Biochemist: What are we starting from?

Structural biologist: A nanobody against a DUF4440 domain-containing protein from Chloroflexota, both numbered sequentially. All structures and outcomes here are model predictions, plausible but unverified.

Target: MDWVRFMNAGDVERLGSLFMPAAVWIPKDEPALEGWGAISGWFQRVFGSYQYQLSVSDPVVRFAGDWAVESARVLTIVAPLDGTESSTHNGAYTIIWRRRDDELWAIDRYIDDSG

Starting nanobody: QVQLQESGGGLVMTGGSLRLSCAVSGRTSNVYAMAWFRQAPGKEREFVSGMLDFIGYTYSADSVKDRFTISRDKTKNTVYLQMNSLKPEDTAVYYCAAREGGEVTYRFDPDDVDYWGQGTQVTVSS

Modelled complex:
């Protein structure tokens, strides 16, 4: 899964290739981030302080024309770069994808949830 | 229409390996899931391993987990099943399967499959 791989690598530039310019990300326990500018700012801030390790299980995708809804369970390990204790989180997410004219899919909405 | 053609089956000794291939042709733009099923003599067709191409997610049945790996070469329009550490109970006809859009998960029962290949025989001798 590309978005998981890029998250785990802290690769903001490659993550940017997956988001619609007007995408909205709703992080767990934080205000919604509207547009790639706000979303990339969030990624740059957290990847400057933390290493993420995501493991996805039981994905389901429902297609409706040029739209798709992905839901899954996720295990997230967040390791501070300063070497302090890591935290482990079980949760779920929903991604609303949109199919572009070049047949590539991009994230329109990303919604983090505790499950 | 989507056409699926399996190859790579044959006779192999216990502990051996095989790689099955499934050539995919036709109108594939709405094919979002690919899978391998198998059917042993006198048994129902069962799920082996599948993938959601859309998100690159793969899953294998518990009985073949860690021994069988599904993969795809998009440039050749080919889906593979790498089978390692083969056992006599893996003897079956192996079928490539495809699902079109609508409501898709990474695995379903045989009744949810939209396209089947003709199958390839795998025989594992003891």
């Amino acid at each position: 899964m590309d978005w998981v791989r890029f998250m785990n690598a802290g690769d903001v530039e490659r993550l940017g290739s997956l988001f619609m310019p007007a995408a909205v990300w709703i992080p767990k326990d934080e205000p919604a981030l509207e547009g790639w500018g706000a979303i990339s700012g969030w990624f740059q801030r957290v990847f400057g302080s933390y290493q993420y390790q995501l493991s996805v299980s039981d994905p389901v995708v429902r297609f409706a024309g040029d739209w798709a809804v992905e839901s899954a369970r996720v295990l997230t390990i967040v390791a501070p770069l300063d070497g302090t204790e890591s935290s482990t989180h079980n949760g779920a997410y929903t991604i609303i994808w949109r199919r572009r004219d070049d047949e590539l899919w991009a994230i329109d909405r990303y919604i983090d949830d505790s499950g | 229409q989507v056409q699926l053609q399996e190859s790579g089956g044959g006779l192999v000794m216990t502990g051996g390996s095989l790689r099955l291939s499934c050539a995919v042709s036709g109108r594939t733009s709405n094919v979002y899931a690919m899978a391998w099923f198998r059917q042993a003599p006198g048994k129902e067709r069962e799920f082996v391993s599948g993938m959601l191409d859309f998100i690159g997610y793969t899953y294998s049945a518990d009985s073949v987990k860690d021994r069988f790996t599904i993969s795809r070469d998009k440039t050749k329009n080919t889906v593979y099943l790498q089978m390692n550490s083969l056992k006599p109970e893996d003897t079956a006809v192996y079928y490539c399967a495809a699902r079109e859009g609508g409501e898709v998960t990474y695995r379903f029962d045989p009744d949810d499959v939209d396209y089947w290949g003709q199958g390839t025989q795998v025989t594992v001798s003891s």

In CDR3, G102 and V104 form backbone hydrogen bonds with the target's strand at F63 and V61. CDR2's F54 lies against target V61, F63, A68, W97 and W105, while I55 and Y57 cover target M1 and P59. CDR1's Y32 also meets target F63.

Biochemist: How does binding shift, if at all, with S29R and L52I?

Structural biologist: Upward, in the prediction, so this becomes the parent sequence. S29 had no steady contact, whereas R29 forms salt bridges with target D66 and E103, despite target R99 nearby. I52 rests on target V61, which leucine only grazed. Either change could be responsible.

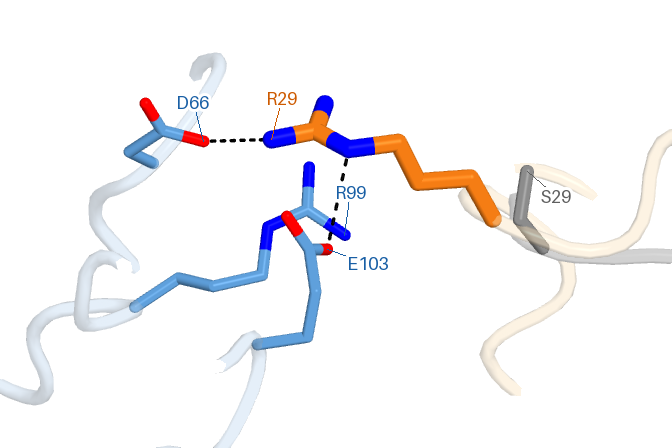
S29R by target D66, R99 and E103, with old side chains gray, new ones orange and target residues blue. In every panel, a dashed line is a polar contact in that particular model; the text counts only contacts that most of the models share.

Biochemist: Would R29Q with F54Y make it worse or better?

Structural biologist: Far worse, by prediction, with no reliable pose. Glutamine cannot form R29's salt bridges, and tyrosine brings a hydroxyl to a largely hydrophobic patch, so both are suspects.

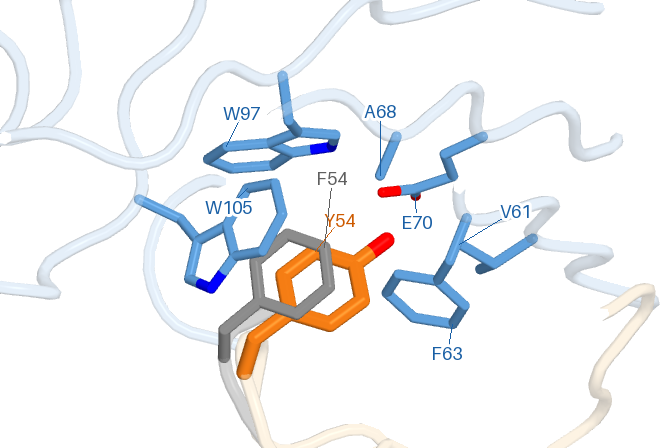
F54Y among target V61, F63, A68, W97 and W105.

Biochemist: What would you expect from G102F?

Structural biologist: Roughly unchanged binding. The backbone hydrogen bond to target F63 persists, and the ring finds no steady partner. We keep glycine.

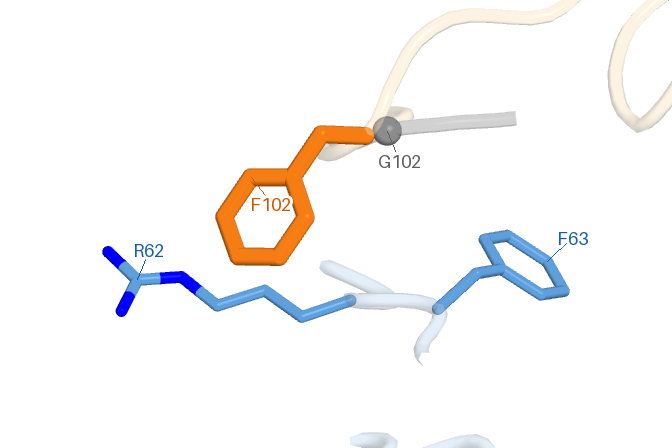
G102F beside target R62 and F63.

Biochemist: Should I prioritize Y106R with R107G?

Structural biologist: No particular reason to; predicted binding is about level. Y106's hydrogen bond and R107's salt bridge to target D58 both go, and R106 only brushes D58 and P59. Those contacts seem dispensable.

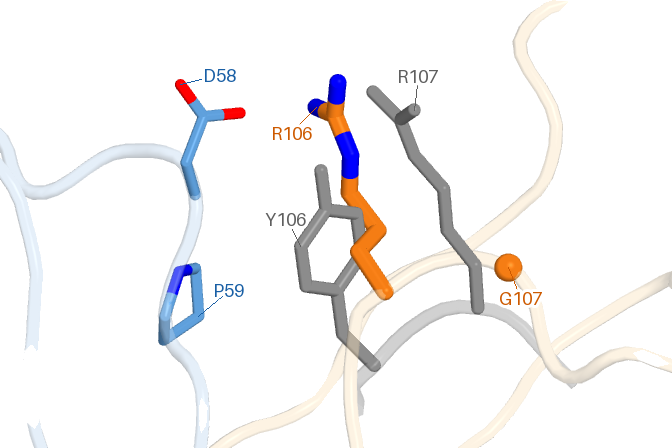
Y106R and R107G near target D58 and P59.

Biochemist: Will the target be held less tightly after V104I and R107N?

Structural biologist: No, about equally in the model, so the parent sequence stays. Isoleucine keeps valine's backbone bond to target V61 and its contact with F63. Again the salt bridge to target D58 disappears without evident cost.

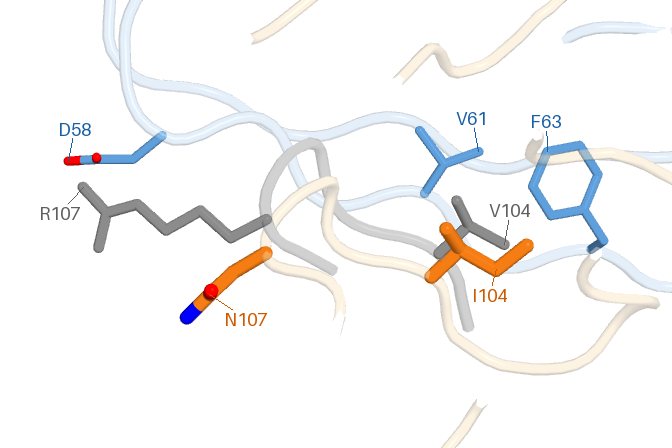
V104I and R107N with target D58, V61 and F63.

Biochemist: Should we expect improvement from T105N and Y106A?

Structural biologist: Yes, improvement is expected, and both carry forward. Yet N105 only skims target V60, where threonine packed, and alanine gives up tyrosine's hold on target D58 and P59. The contacts don't explain the gain.

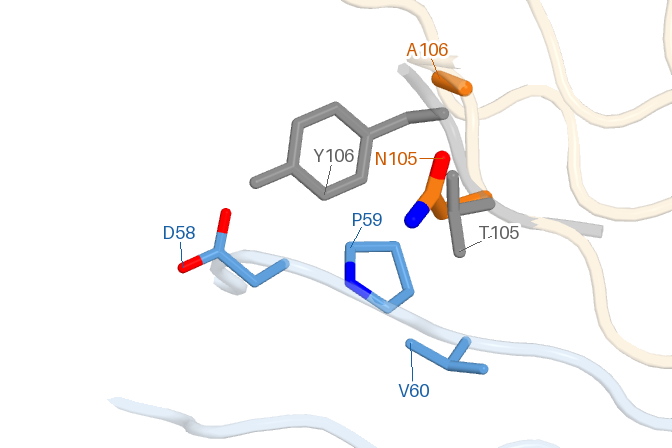
T105N and Y106A by target D58, P59 and V60.

Biochemist: Which way does binding move with I55V and Y57W?

Structural biologist: Downward, the model says. I55 reached target P59, E70 and W97; the shorter valine keeps only W97. Tryptophan meets target M1 and P59 as tyrosine did. Lost packing at 55 may be the cause, though it isn't isolated.

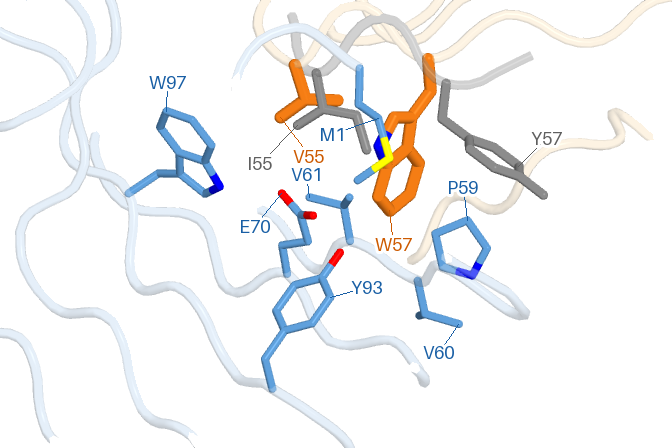
I55V and Y57W near target M1, P59, E70 and W97.

Biochemist: Would Y32R, G102W and A106S together help or hurt?

Structural biologist: They are predicted to help, giving a new parent sequence. W102 keeps the backbone bond and adds packing on target R62, where tryptophan's broad face suits an arginine. R32 lies on target F63 as tyrosine did, though near positive R99, and S106 hardly touches the target. No single change can claim the credit.

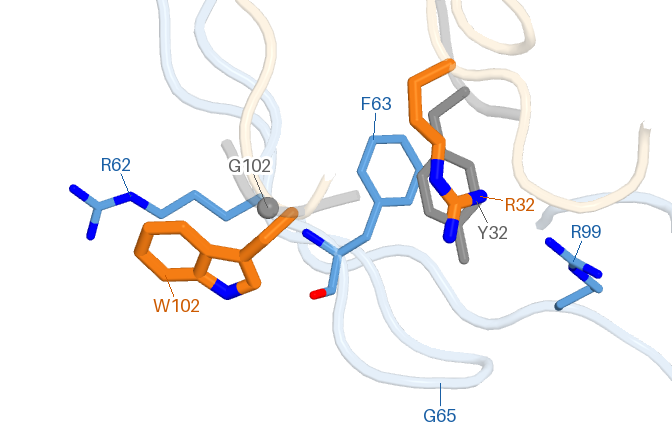
Y32R and G102W by target R62, F63 and R99.

Biochemist: What should I expect from G56L with Y57L?

Structural biologist: Much weaker binding, probably. Glycine's backbone hydrogen bond to target M1 is lost, and L57 keeps target M1 and P59 but misses V56. Perhaps the loop needs glycine's flexibility, tyrosine's reach, or both.

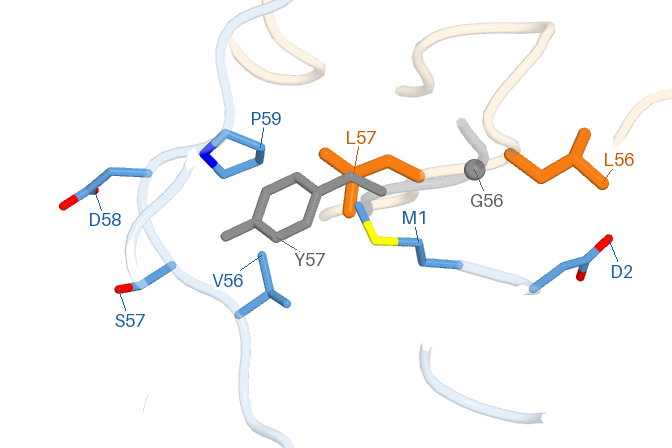
G56L and Y57L near target M1, D2, V56 and P59.

Biochemist: Is a variant with R29L, R32D and G56K worth making?

Structural biologist: Deprioritize it; predicted binding falls sharply, and no convincing pose emerges. It removes the charge that paired with target D66 and E103, puts an acid where R32 met target F63, and replaces the glycine bonded to target M1. Any could matter.

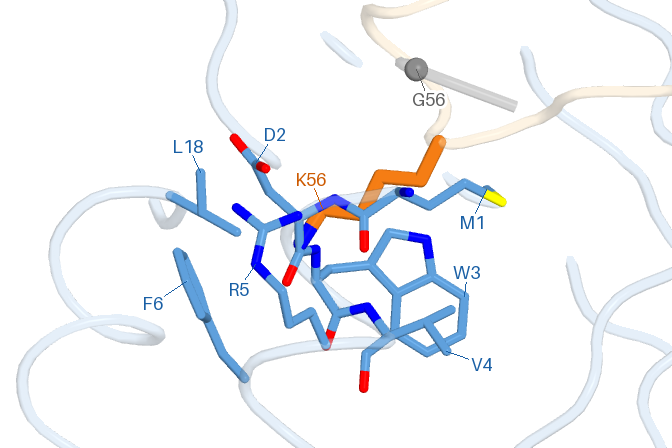
G56K, overlaid on the parent sequence's pose, near target M1, D2 and R5.

Biochemist: Would G56Y, Y57H and N105L loosen the grip?

Structural biologist: Yes, a looser grip is predicted. Again the backbone bond to target M1 and the contact with target V56 go, while L105 meets target V60 as asparagine did. A new salt bridge from binder K74 to target D2 evidently doesn't compensate.

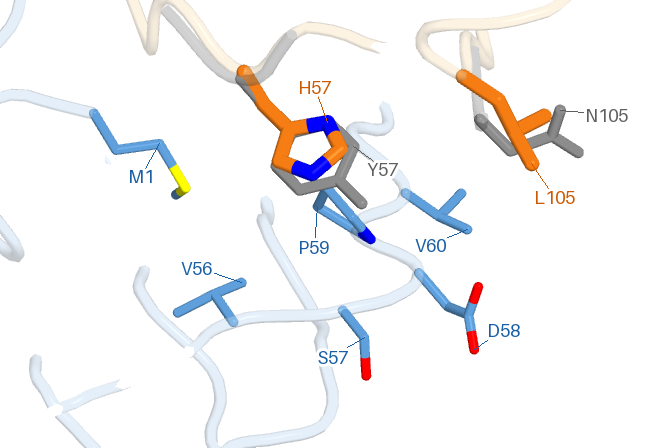
Y57H and N105L by target M1, V56, P59 and V60.

Biochemist: If we introduced F54L, should the binder improve?

Structural biologist: Yes, it is expected to, and leucine joins the parent sequence. It keeps target F63, W97 and W105 while releasing V61 and A68, and binder I55 gains target P59. A smaller hydrophobic side chain may let the loop settle better.

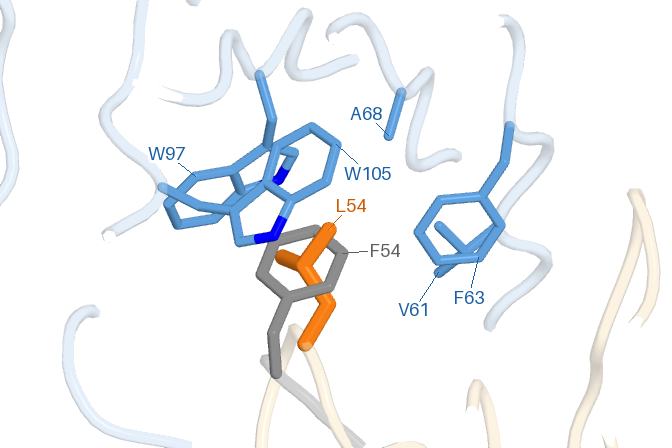
F54L among target V61, F63, A68, W97 and W105.

Biochemist: How does Y57S shift binding?

Structural biologist: Steeply downward, as modelled. Tyrosine spanned target M1, V56 and P59; serine reaches only M1, and binder I52, I55 and N105 lose contacts too. This lone change suggests the ring supports the surrounding interface.

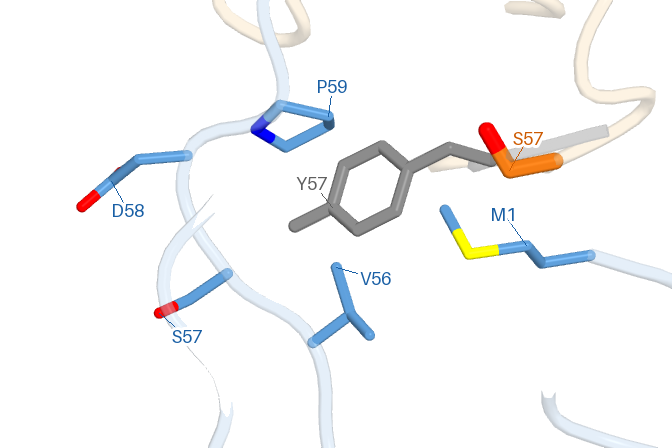
Y57S beside target M1, V56 and P59.

Biochemist: Better or worse with R32Y and S106M?

Structural biologist: Far worse, in the prediction. Y32 still lies on target F63, and methionine packs on target P59, which serine only brushed. But binder I52 loses P59 and N105 loses target V60. Methionine might crowd them, or arginine may matter in ways the contacts miss.

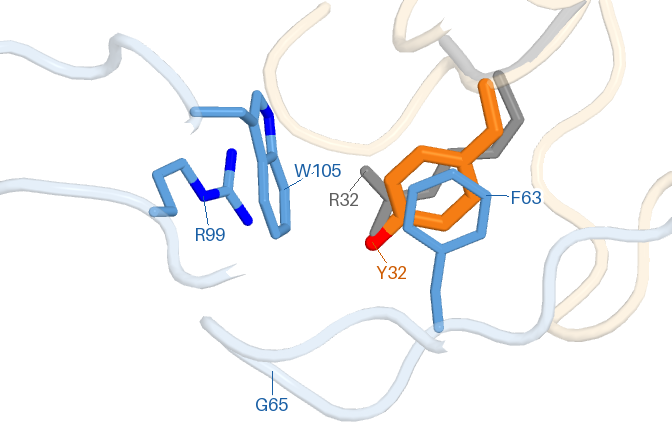
R32Y near target F63, G65, R99 and W105.

Biochemist: And what would R32T with E103N do?

Structural biologist: Expect much weaker binding. Threonine retains target F63, but replacing the binder's E103 forfeits its salt bridge to target R62 and its packing on V60. That is a plausible cause, although every variant replacing R32 also fares badly.

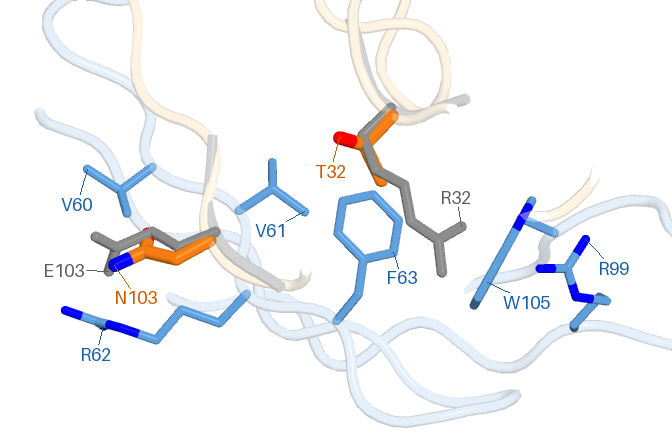
R32T and E103N by target V60, R62, F63 and R99.

Biochemist: Which design comes out best overall?

Structural biologist: The parent sequence reached with F54L, carrying S29R, Y32R, L52I, F54L, G102W, T105N and Y106S. It is predicted to bind far better than the start, with a confidently modelled interface.

Final nanobody: QVQLQESGGGLVMTGGSLRLSCAVSGRTRNVRAMAWFRQAPGKEREFVSGMIDLIGYTYSADSVKDRFTISRDKTKNTVYLQMNSLKPEDTAVYYCAAREGWEVNSRFDPDDVDYWGQGTQVTVSS

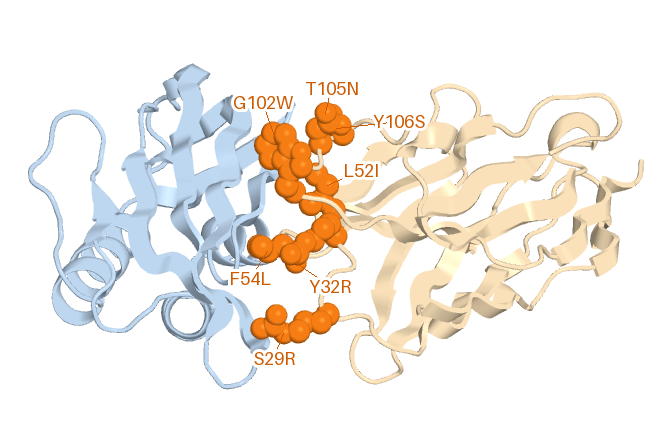
The final complex, target pale blue and binder pale orange, with side chains that differ from the start as orange spheres.

Biochemist: So what does this target want from a binder?

Structural biologist: The predictions favor backbone pairing from binder 102 and 104 to target F63 and V61, with hydrophobic packing alongside: leucine at 54 against target F63, W97 and W105, isoleucine at 55, and tyrosine at 57 over target M1, V56 and P59. That ring is best left intact, and serine there is especially costly.

From combined changes, and so less certainly, they favor arginine at 29 for target D66 and E103, glutamate at 103 for target R62, arginine at 32, glycine at 56, tryptophan at 102 and a small residue at 106. Avoid removing those charges or adding bulk at 56. Side-chain bonds to target D58 appear optional.